Researcher: The target is a YCII-related domain-containing protein from Corynebacterium, possibly just one domain of it. Its site spans helices, strands and loops, and the binder is an antibody Fv.

Target: METYSVDYDWAWGTKRPGDPVTLRAHFTFSDAATARRAVASFFDALPERGGVHGSGGWSAHEVTGSATPTTRVIDFMAGGEDVADAIAYATEDAAAHFSRFDATVRWEQLPH

Starting design: VH: QVQLVQSGAEVKKPGSSVKVSCKASGGNFRNSIGHWVRQAPGQGLEWMGIIYIIYDAAYYNQRFKGRVTITADESTSTAYMELSSLRSEDTAVYYCARRESLRYDPTRRYVWGQGTLVTVSS VL: DIVMTQTPLSLSVTPGQPASISCRSSQSLYSIFVPRALHWYLQKPGQSPQLLIYEISNRDSGVPDRFSGSGSGTDFTLKISRVEAEDVGVYYCMQFKYVPHTFGQGTKLEIK

This is the structural model for those sequences.
Amino acid sequence: METYSVDYDWAWGTKRPGDPVTLRAHFTFSDAATARRAVASFFDALPERGGVHGSGGWSAHEVTGSATPTTRVIDFMAGGEDVADAIAYATEDAAAHFSRFDATVRWEQLPH
Amino acid sequence: QVQLVQSGAEVKKPGSSVKVSCKASGGNFRNSIGHWVRQAPGQGLEWMGIIYIIYDAAYYNQRFKGRVTITADESTSTAYMELSSLRSEDTAVYYCARRESLRYDPTRRYVWGQGTLVTVSS
Amino acid sequence: DIVMTQTPLSLSVTPGQPASISCRSSQSLYSIFVPRALHWYLQKPGQSPQLLIYEISNRDSGVPDRFSGSGSGTDFTLKISRVEAEDVGVYYCMQFKYVPHTFGQGTKLEIK
Repeated sequence: METYSVDYDWAWGTKRPGDPVTLRAHFTFSDAATARRAVASFFDALPERGGVHGSGGWSAHEVTGSATPTTRVIDFMAGGEDVADAIAYATEDAAAHFSRFDATVRWEQLPH
Repeated sequence: QVQLVQSGAEVKKPGSSVKVSCKASGGNFRNSIGHWVRQAPGQGLEWMGIIYIIYDAAYYNQRFKGRVTITADESTSTAYMELSSLRSEDTAVYYCARRESLRYDPTRRYVWGQGTLVTVSS
Repeated sequence: DIVMTQTPLSLSVTPGQPASISCRSSQSLYSIFVPRALHWYLQKPGQSPQLLIYEISNRDSGVPDRFSGSGSGTDFTLKISRVEAEDVGVYYCMQFKYVPHTFGQGTKLEIK
């Protein structure tokens, strides 16, 4: 699976480190059952506090309105002065996890 | 394990500039974050700015209005802080502080240099 | 900017007696990205600040167990169960939720 190379101009913007960013991942799987297992196991393994899944300075949630049976969309969010490192960490974790399900990915930097 | 050694004390005239060095030994210099803090005589601590060394990206406390420049040289494991247009109220001890990037130490613990006295007087 | 307010600003303590220092922030220091964004430092006479307590309640290496930190949200406390002569100096809390990082005014601890 292709890993995301952090775009520091996007992550930090022009004023100060720490404004929240969202990196959208479009995961594509061979079939719907694999997609369900992969996404469920990803979130089951993440720490949860107050209904928010996350680790290491980042959080994640699934975007359900954009999904198809074989394409699942997950938003990775980070903020604070370590926003760029947090995004890097999140994408490495996601890539390691979803590679075990033979997923492909398209990364999308949302404007902020 | 990480140690930070700063350049020696300096006496400067108003309107000049000073450049303080902070040499690191130990740790991973490239994957660290450098901070600069100053302390005027008898006063508390004032945060000046941050540098993400791997990205060569620095951000500053706006109260310095563009007078501060923070840089790093990976080949010498040395960070620098330059303060321009010096005034008498810039007389202070200047500290560098450094932590590992989030991937290596998620606690954001800082190691401090010994401080550099900069005296601004006519 | 987040304003950090320490009380008291000066503390004179008989050796062996407890001490307590309060730190209050102008806004919550919690976020899902940086949930425990407060450190305590001790600056002994003539020295640079040294880390004492990291992330609200964790003692740094070599810090005696008579030091403890607690708190959440906007209210934080450093306690010394039995003050010793080596504890003299100025104690600072520091927030690192947002840039610029900010310190409390300091609490000077003296031996009576």

Modeller: All structures and binding effects here are computed, not measured. Numbering is sequential along each chain; binder residues carry VH or VL, and the rest belong to the target. The site combines acidic residues, including E81, D82, D85 and E92, with aromatics such as W12 and a loop running from R16 to P20.

Researcher: What do VH L102K in CDR-H3 and VL F33L in CDR-L1 do together?

Modeller: The variant is predicted to bind worse. Originally, VH L102 lies against D82 and A86, and VL F33 covers G57, M77, A78 and G79. Both mutations could weaken that packing, but the new complex cannot be modelled reliably, and neither can be blamed alone.

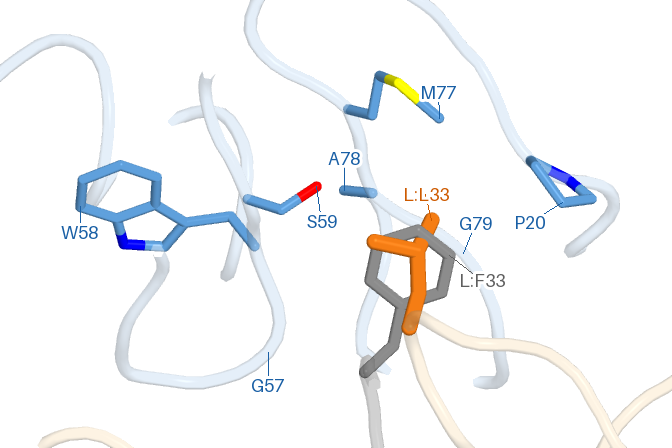
VL F33L near target G57, M77, A78 and G79, with the old side chain gray, the new one orange and target residues blue. In every panel, a dashed line is a polar contact in that particular model; the text counts only contacts that most of the models share.

Researcher: And VH L102F alone?

Modeller: It is predicted to be tolerated, without displacing the incumbent, our best design so far. Phenylalanine keeps the D82 contact, exchanges A86 for G56 and makes a backbone hydrogen bond to D85, while VH Y55 loses its bond to D85. A larger hydrophobic group apparently fits.

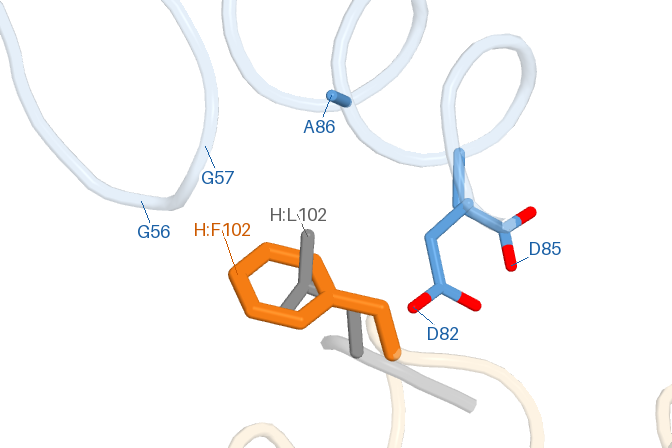
VH L102F beside target G56, D82, D85 and A86.

Researcher: What about VH R108S, also in CDR-H3?

Modeller: Computed binding holds level, so the incumbent stays. Serine gives up the salt bridge to D82, and hydrogen bonds from VH Y55 to D85 and VL H101 to E81 disappear. VH I50 and VH Y110 replace VH Y52 against E81, which may compensate.

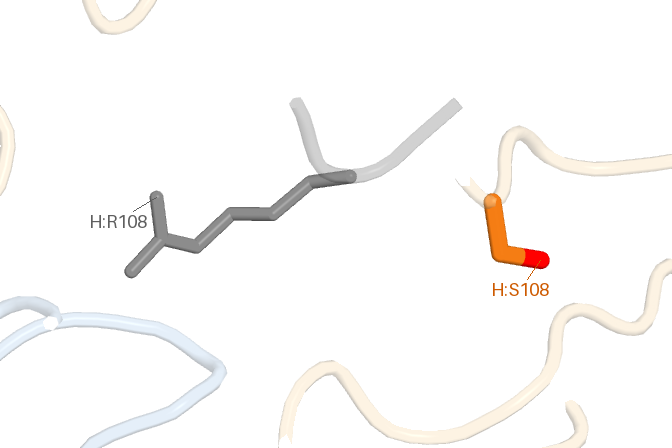
VH R108S, with the old binder superimposed on the new pose.

Researcher: Suppose VH Y59I in CDR-H2 accompanies VH S101T in CDR-H3.

Modeller: Predicted binding is about the same, and neither is kept. Isoleucine retains the tyrosine's contact with W12 but loses R16 and P17. Where serine only grazes D85, threonine rests against D85 and Y89 and hydrogen-bonds to the latter. The gains and losses may cancel.

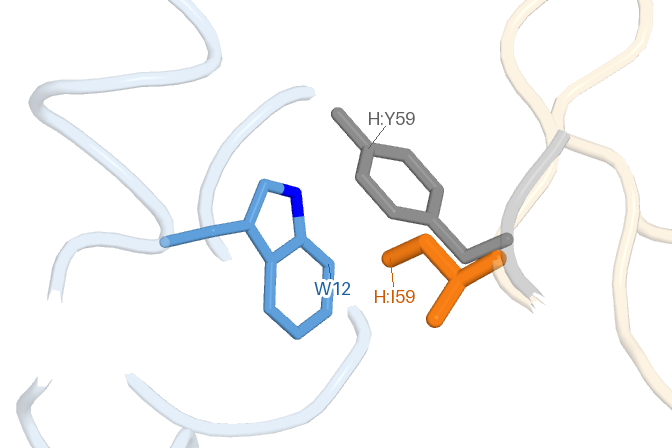
VH Y59I beside target W12, with the old binder superimposed on the new pose.

Researcher: How about VH I50D with VH Y59V, both in CDR-H2?

Modeller: That is expected to be a much weaker binder, and it has no dependable pose. In the incumbent, VH I50 brushes E81, so aspartate there could be repelled. Valine also offers less surface than the tyrosine lying against W12, R16 and P17. Either could contribute.

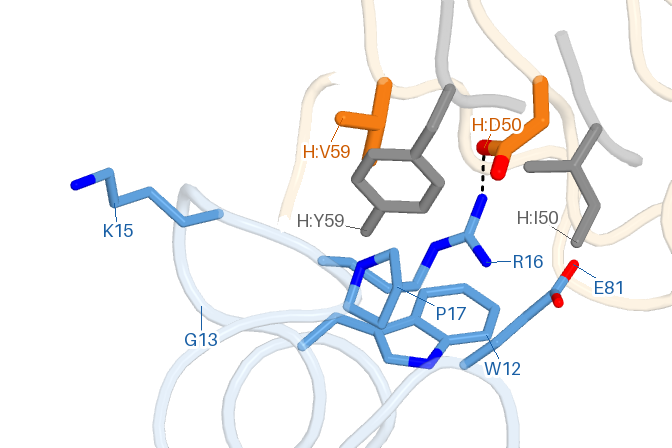
VH Y59V and VH I50D near target W12, R16, P17 and E81.

Researcher: And VH Y55L in CDR-H2 with VH R99N in CDR-H3?

Modeller: Computed binding goes down. VH Y55 touches Y8 and A84 and hydrogen-bonds to D85, while VH R99 forms salt bridges with E81 and D82. Removing a hydroxyl and a positive charge plausibly suits these acids poorly, though the variant's placement is too uncertain to show new contacts.

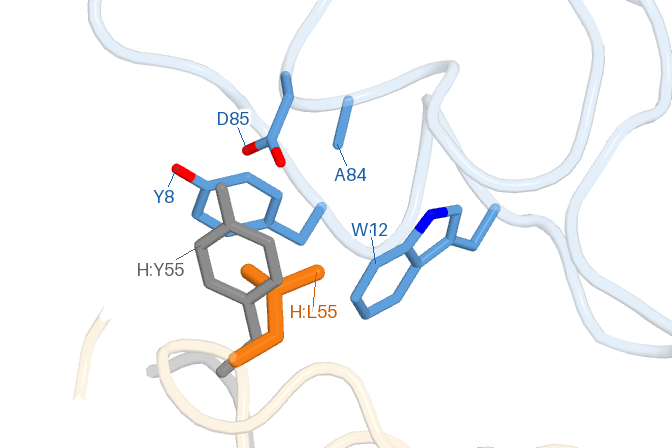
VH Y55L near target Y8, W12, A84 and D85, with the variant superimposed on the earlier pose.

Researcher: What does VH D56G do in CDR-H2?

Modeller: It is predicted to be tolerated, with no gain to carry forward. Neither aspartate nor glycine makes a lasting contact with the target.

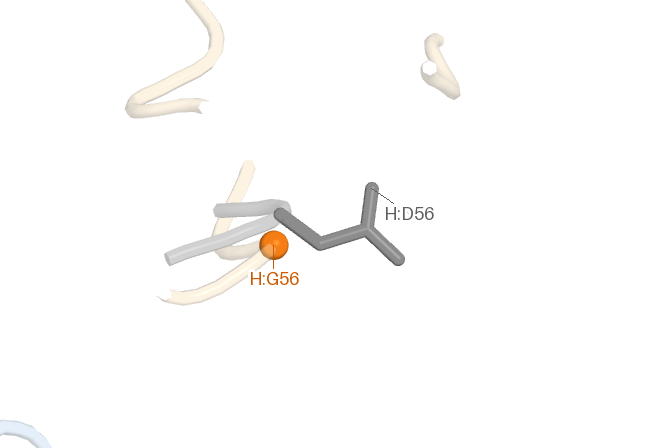
A close-up of VH D56G.

Researcher: And VL I32L in CDR-L1?

Modeller: Computed binding hardly moves. Isoleucine skims V52 and S59, whereas leucine settles against V52, a modest rearrangement between similar side chains. The incumbent stands.

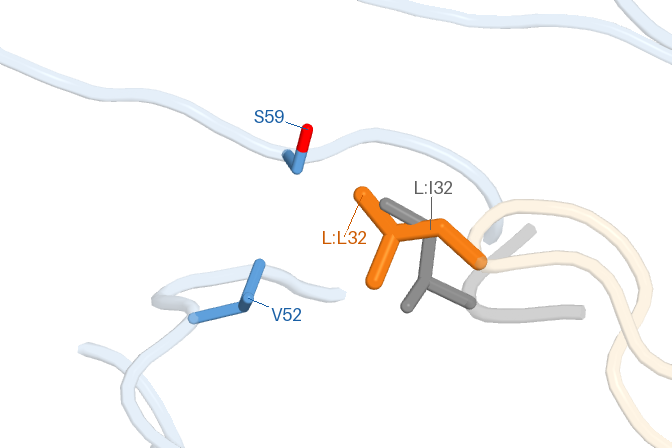
VL I32L beside target V52 and S59.

Researcher: What happens with VL V99I in CDR-L3?

Modeller: The variant is expected to bind about as well, and is not adopted. Valine's backbone hydrogen bond to R16 gives way to isoleucine packing against E81, apparently an even trade.

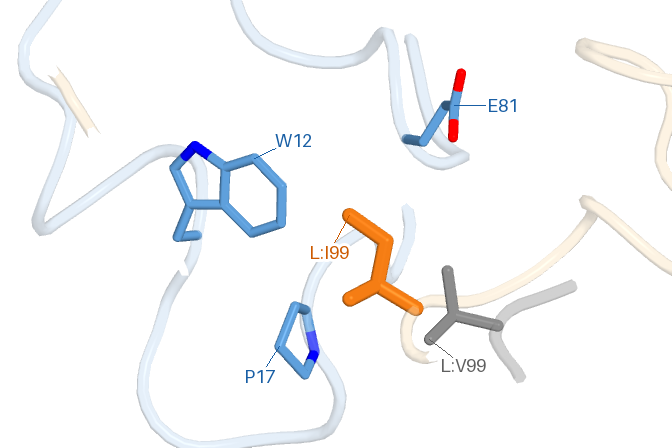
VL V99I near target W12, P17 and E81.

Researcher: How does VH H35Y in CDR-H1 fare?

Modeller: Predicted binding is essentially unchanged, leaving the starting design as the incumbent. Histidine scarcely reaches E81, while the longer tyrosine hydrogen-bonds to it. However, VH Y52 shifts its packing from E81 to D85 and VH Y55 loses its bond to D85, perhaps offsetting the gain.

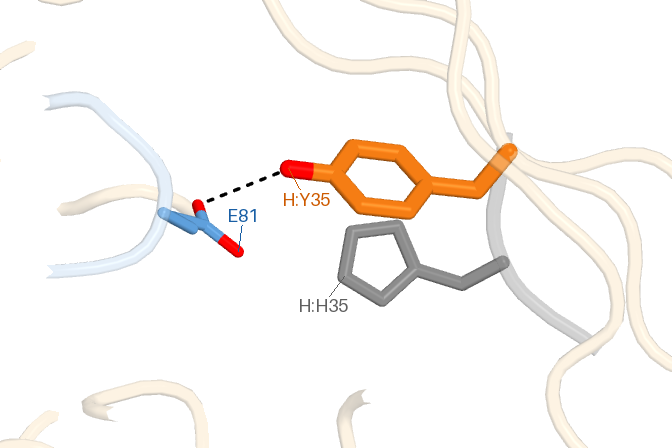
VH H35Y beside target E81.

Researcher: What about VH I54R in CDR-H2?

Modeller: It is predicted to be advantageous, and the variant becomes the incumbent. Isoleucine has no stable target contact, but arginine lies along Y89 and forms a salt bridge with E92. Its length and charge seem to suit these aromatic and acidic helix residues. VH N31 gains a hydrogen bond to Y89, VH Y52 meets D85 and VH Y55 meets A88, although the links from VH R103 to E92 and VH Y55 to D85 are lost.

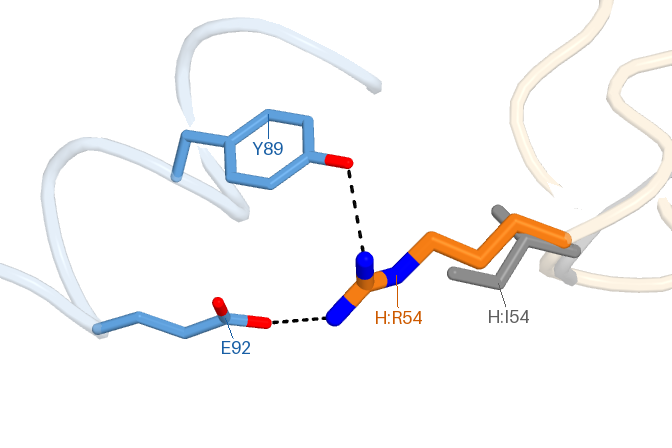
VH I54R beside target Y89 and E92, with the old binder superimposed on the new pose.

Researcher: On that background, what do VH Y52A in CDR-H2 and VL F96H in CDR-L3 do?

Modeller: Computed binding goes up sharply, and both join the incumbent. VH Y52 contacts W12 and D85 and hydrogen-bonds to the E81 backbone; alanine keeps only D85. Meanwhile, VH I33 comes against D85, VH H35 hydrogen-bonds to E81 and VH Y55 reaches Y89. Removing the bulky ring may let these neighbours settle closer. VL position 96 only grazes E81 before and after, but the two mutations' contributions cannot be separated.

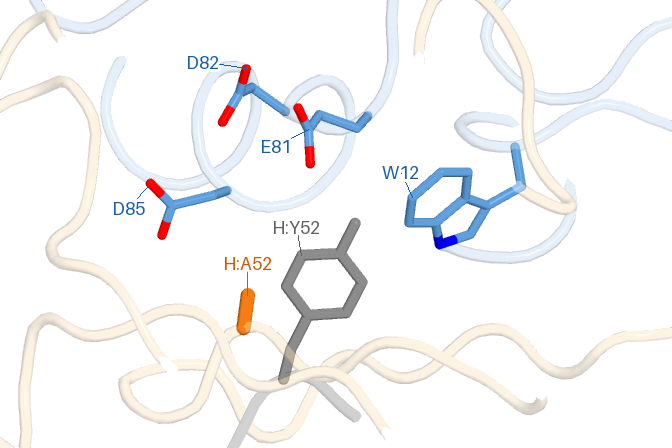
VH Y52A near target W12, E81, D82 and D85.

Researcher: What if VH R54I is combined with VL Y98H in CDR-L3?

Modeller: The variant is predicted to bind far worse than the incumbent. Isoleucine loses the arginine's Y89 and E92 contacts and merely brushes D85. VL Y98 lies across R16, G18 and D19, hydrogen-bonding to R16 and D19, whereas histidine holds none of them. Loosening two separate patches probably explains the drop, in unknown shares.

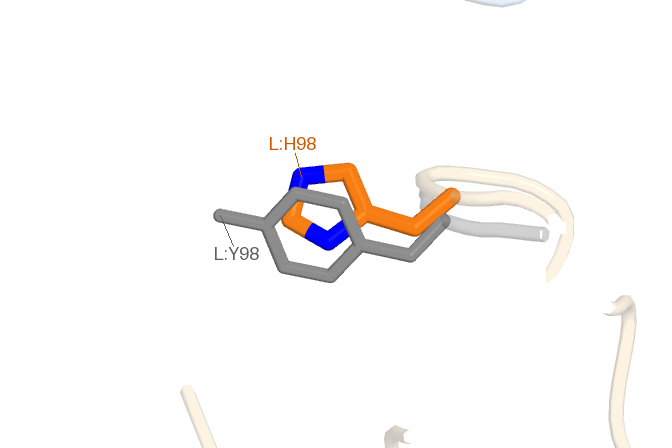
VL Y98H, with the old binder superimposed on the new pose.

Researcher: And VH L102H with VL V99M?

Modeller: The pair is predicted to be very damaging. Leucine fits against G56 and D82, while the more polar histidine just skims Y89. Methionine preserves valine's packing with W12, P17 and E81 but loses its backbone hydrogen bond with P17. VH R103 regains its E92 salt bridge, yet VH N31 releases Y89, and VH I33 and VH A52 leave D85, suggesting a wider shift.

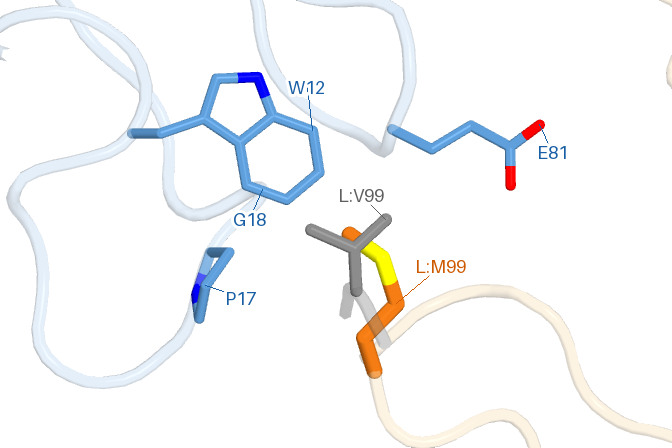
VL V99M near target W12, P17, G18 and E81.

Researcher: What about VH N31I and VH I33V in CDR-H1?

Modeller: Computed binding goes down steeply. Isoleucine cannot reproduce asparagine's hydrogen bond to Y89, and the shorter valine leaves D85, only grazing E81 and D82. CDR-H2 contacts shift too: VH A52 loses D85, and VH R54 gains a salt bridge there but leaves Y89. Together, the mutations seem to disturb the fit along the helix.

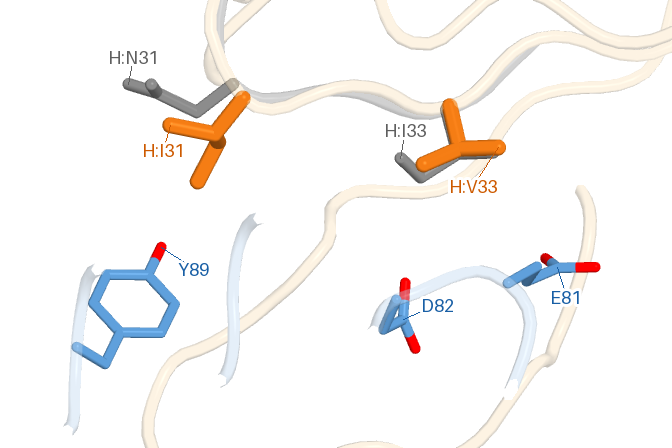
VH I33V and VH N31I near target E81, D82 and Y89, with the old binder superimposed on the new pose.

Researcher: Which design is best overall?

Modeller: The one carrying VH I54R, VH Y52A and VL F96H. It is expected to be a much stronger binder than the start, and its interface is modelled with confidence.

Final design: VH: QVQLVQSGAEVKKPGSSVKVSCKASGGNFRNSIGHWVRQAPGQGLEWMGIIAIRYDAAYYNQRFKGRVTITADESTSTAYMELSSLRSEDTAVYYCARRESLRYDPTRRYVWGQGTLVTVSS VL: DIVMTQTPLSLSVTPGQPASISCRSSQSLYSIFVPRALHWYLQKPGQSPQLLIYEISNRDSGVPDRFSGSGSGTDFTLKISRVEAEDVGVYYCMQHKYVPHTFGQGTKLEIK

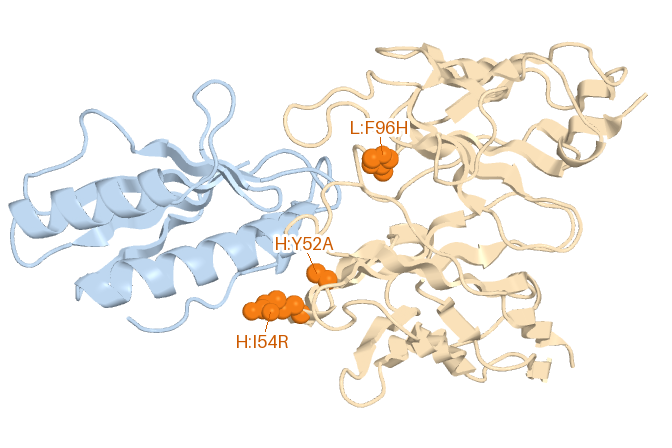
The final complex, with the target pale blue, the binder pale orange and side chains that differ from the start as orange spheres.

Researcher: So what does this target want from a binder?

Modeller: The predictions favor positive charges and hydrogen-bonding groups facing its acids. VH R54 at Y89 and E92 has the clearest support, because a single mutation isolates it. VH R99 and VH R108 pair with E81 and D82, although the starting design tolerates serine at VH 108, and VH R103 pairs with D93. VH N31, VH H35 and VH Y55 supply hydrogen bonds to Y89, E81 and E92, respectively.

They also favor a close fit: a small residue at VH 52 together with VL H96, isoleucine at VH 33, and a hydrophobic side chain at VH 102. VL F33 covers M77 to G79, VL Y98 holds the loop around R16 and D19, and VL V99 and VH Y59 meet W12 and P17.

The cautions are less certain, since they come from paired mutations. Avoid placing an acid beside E81, making VH 102 polar, putting methionine at VL 99, or stripping away the rings, charges and hydrogen bonds that hold the target's helix and loops.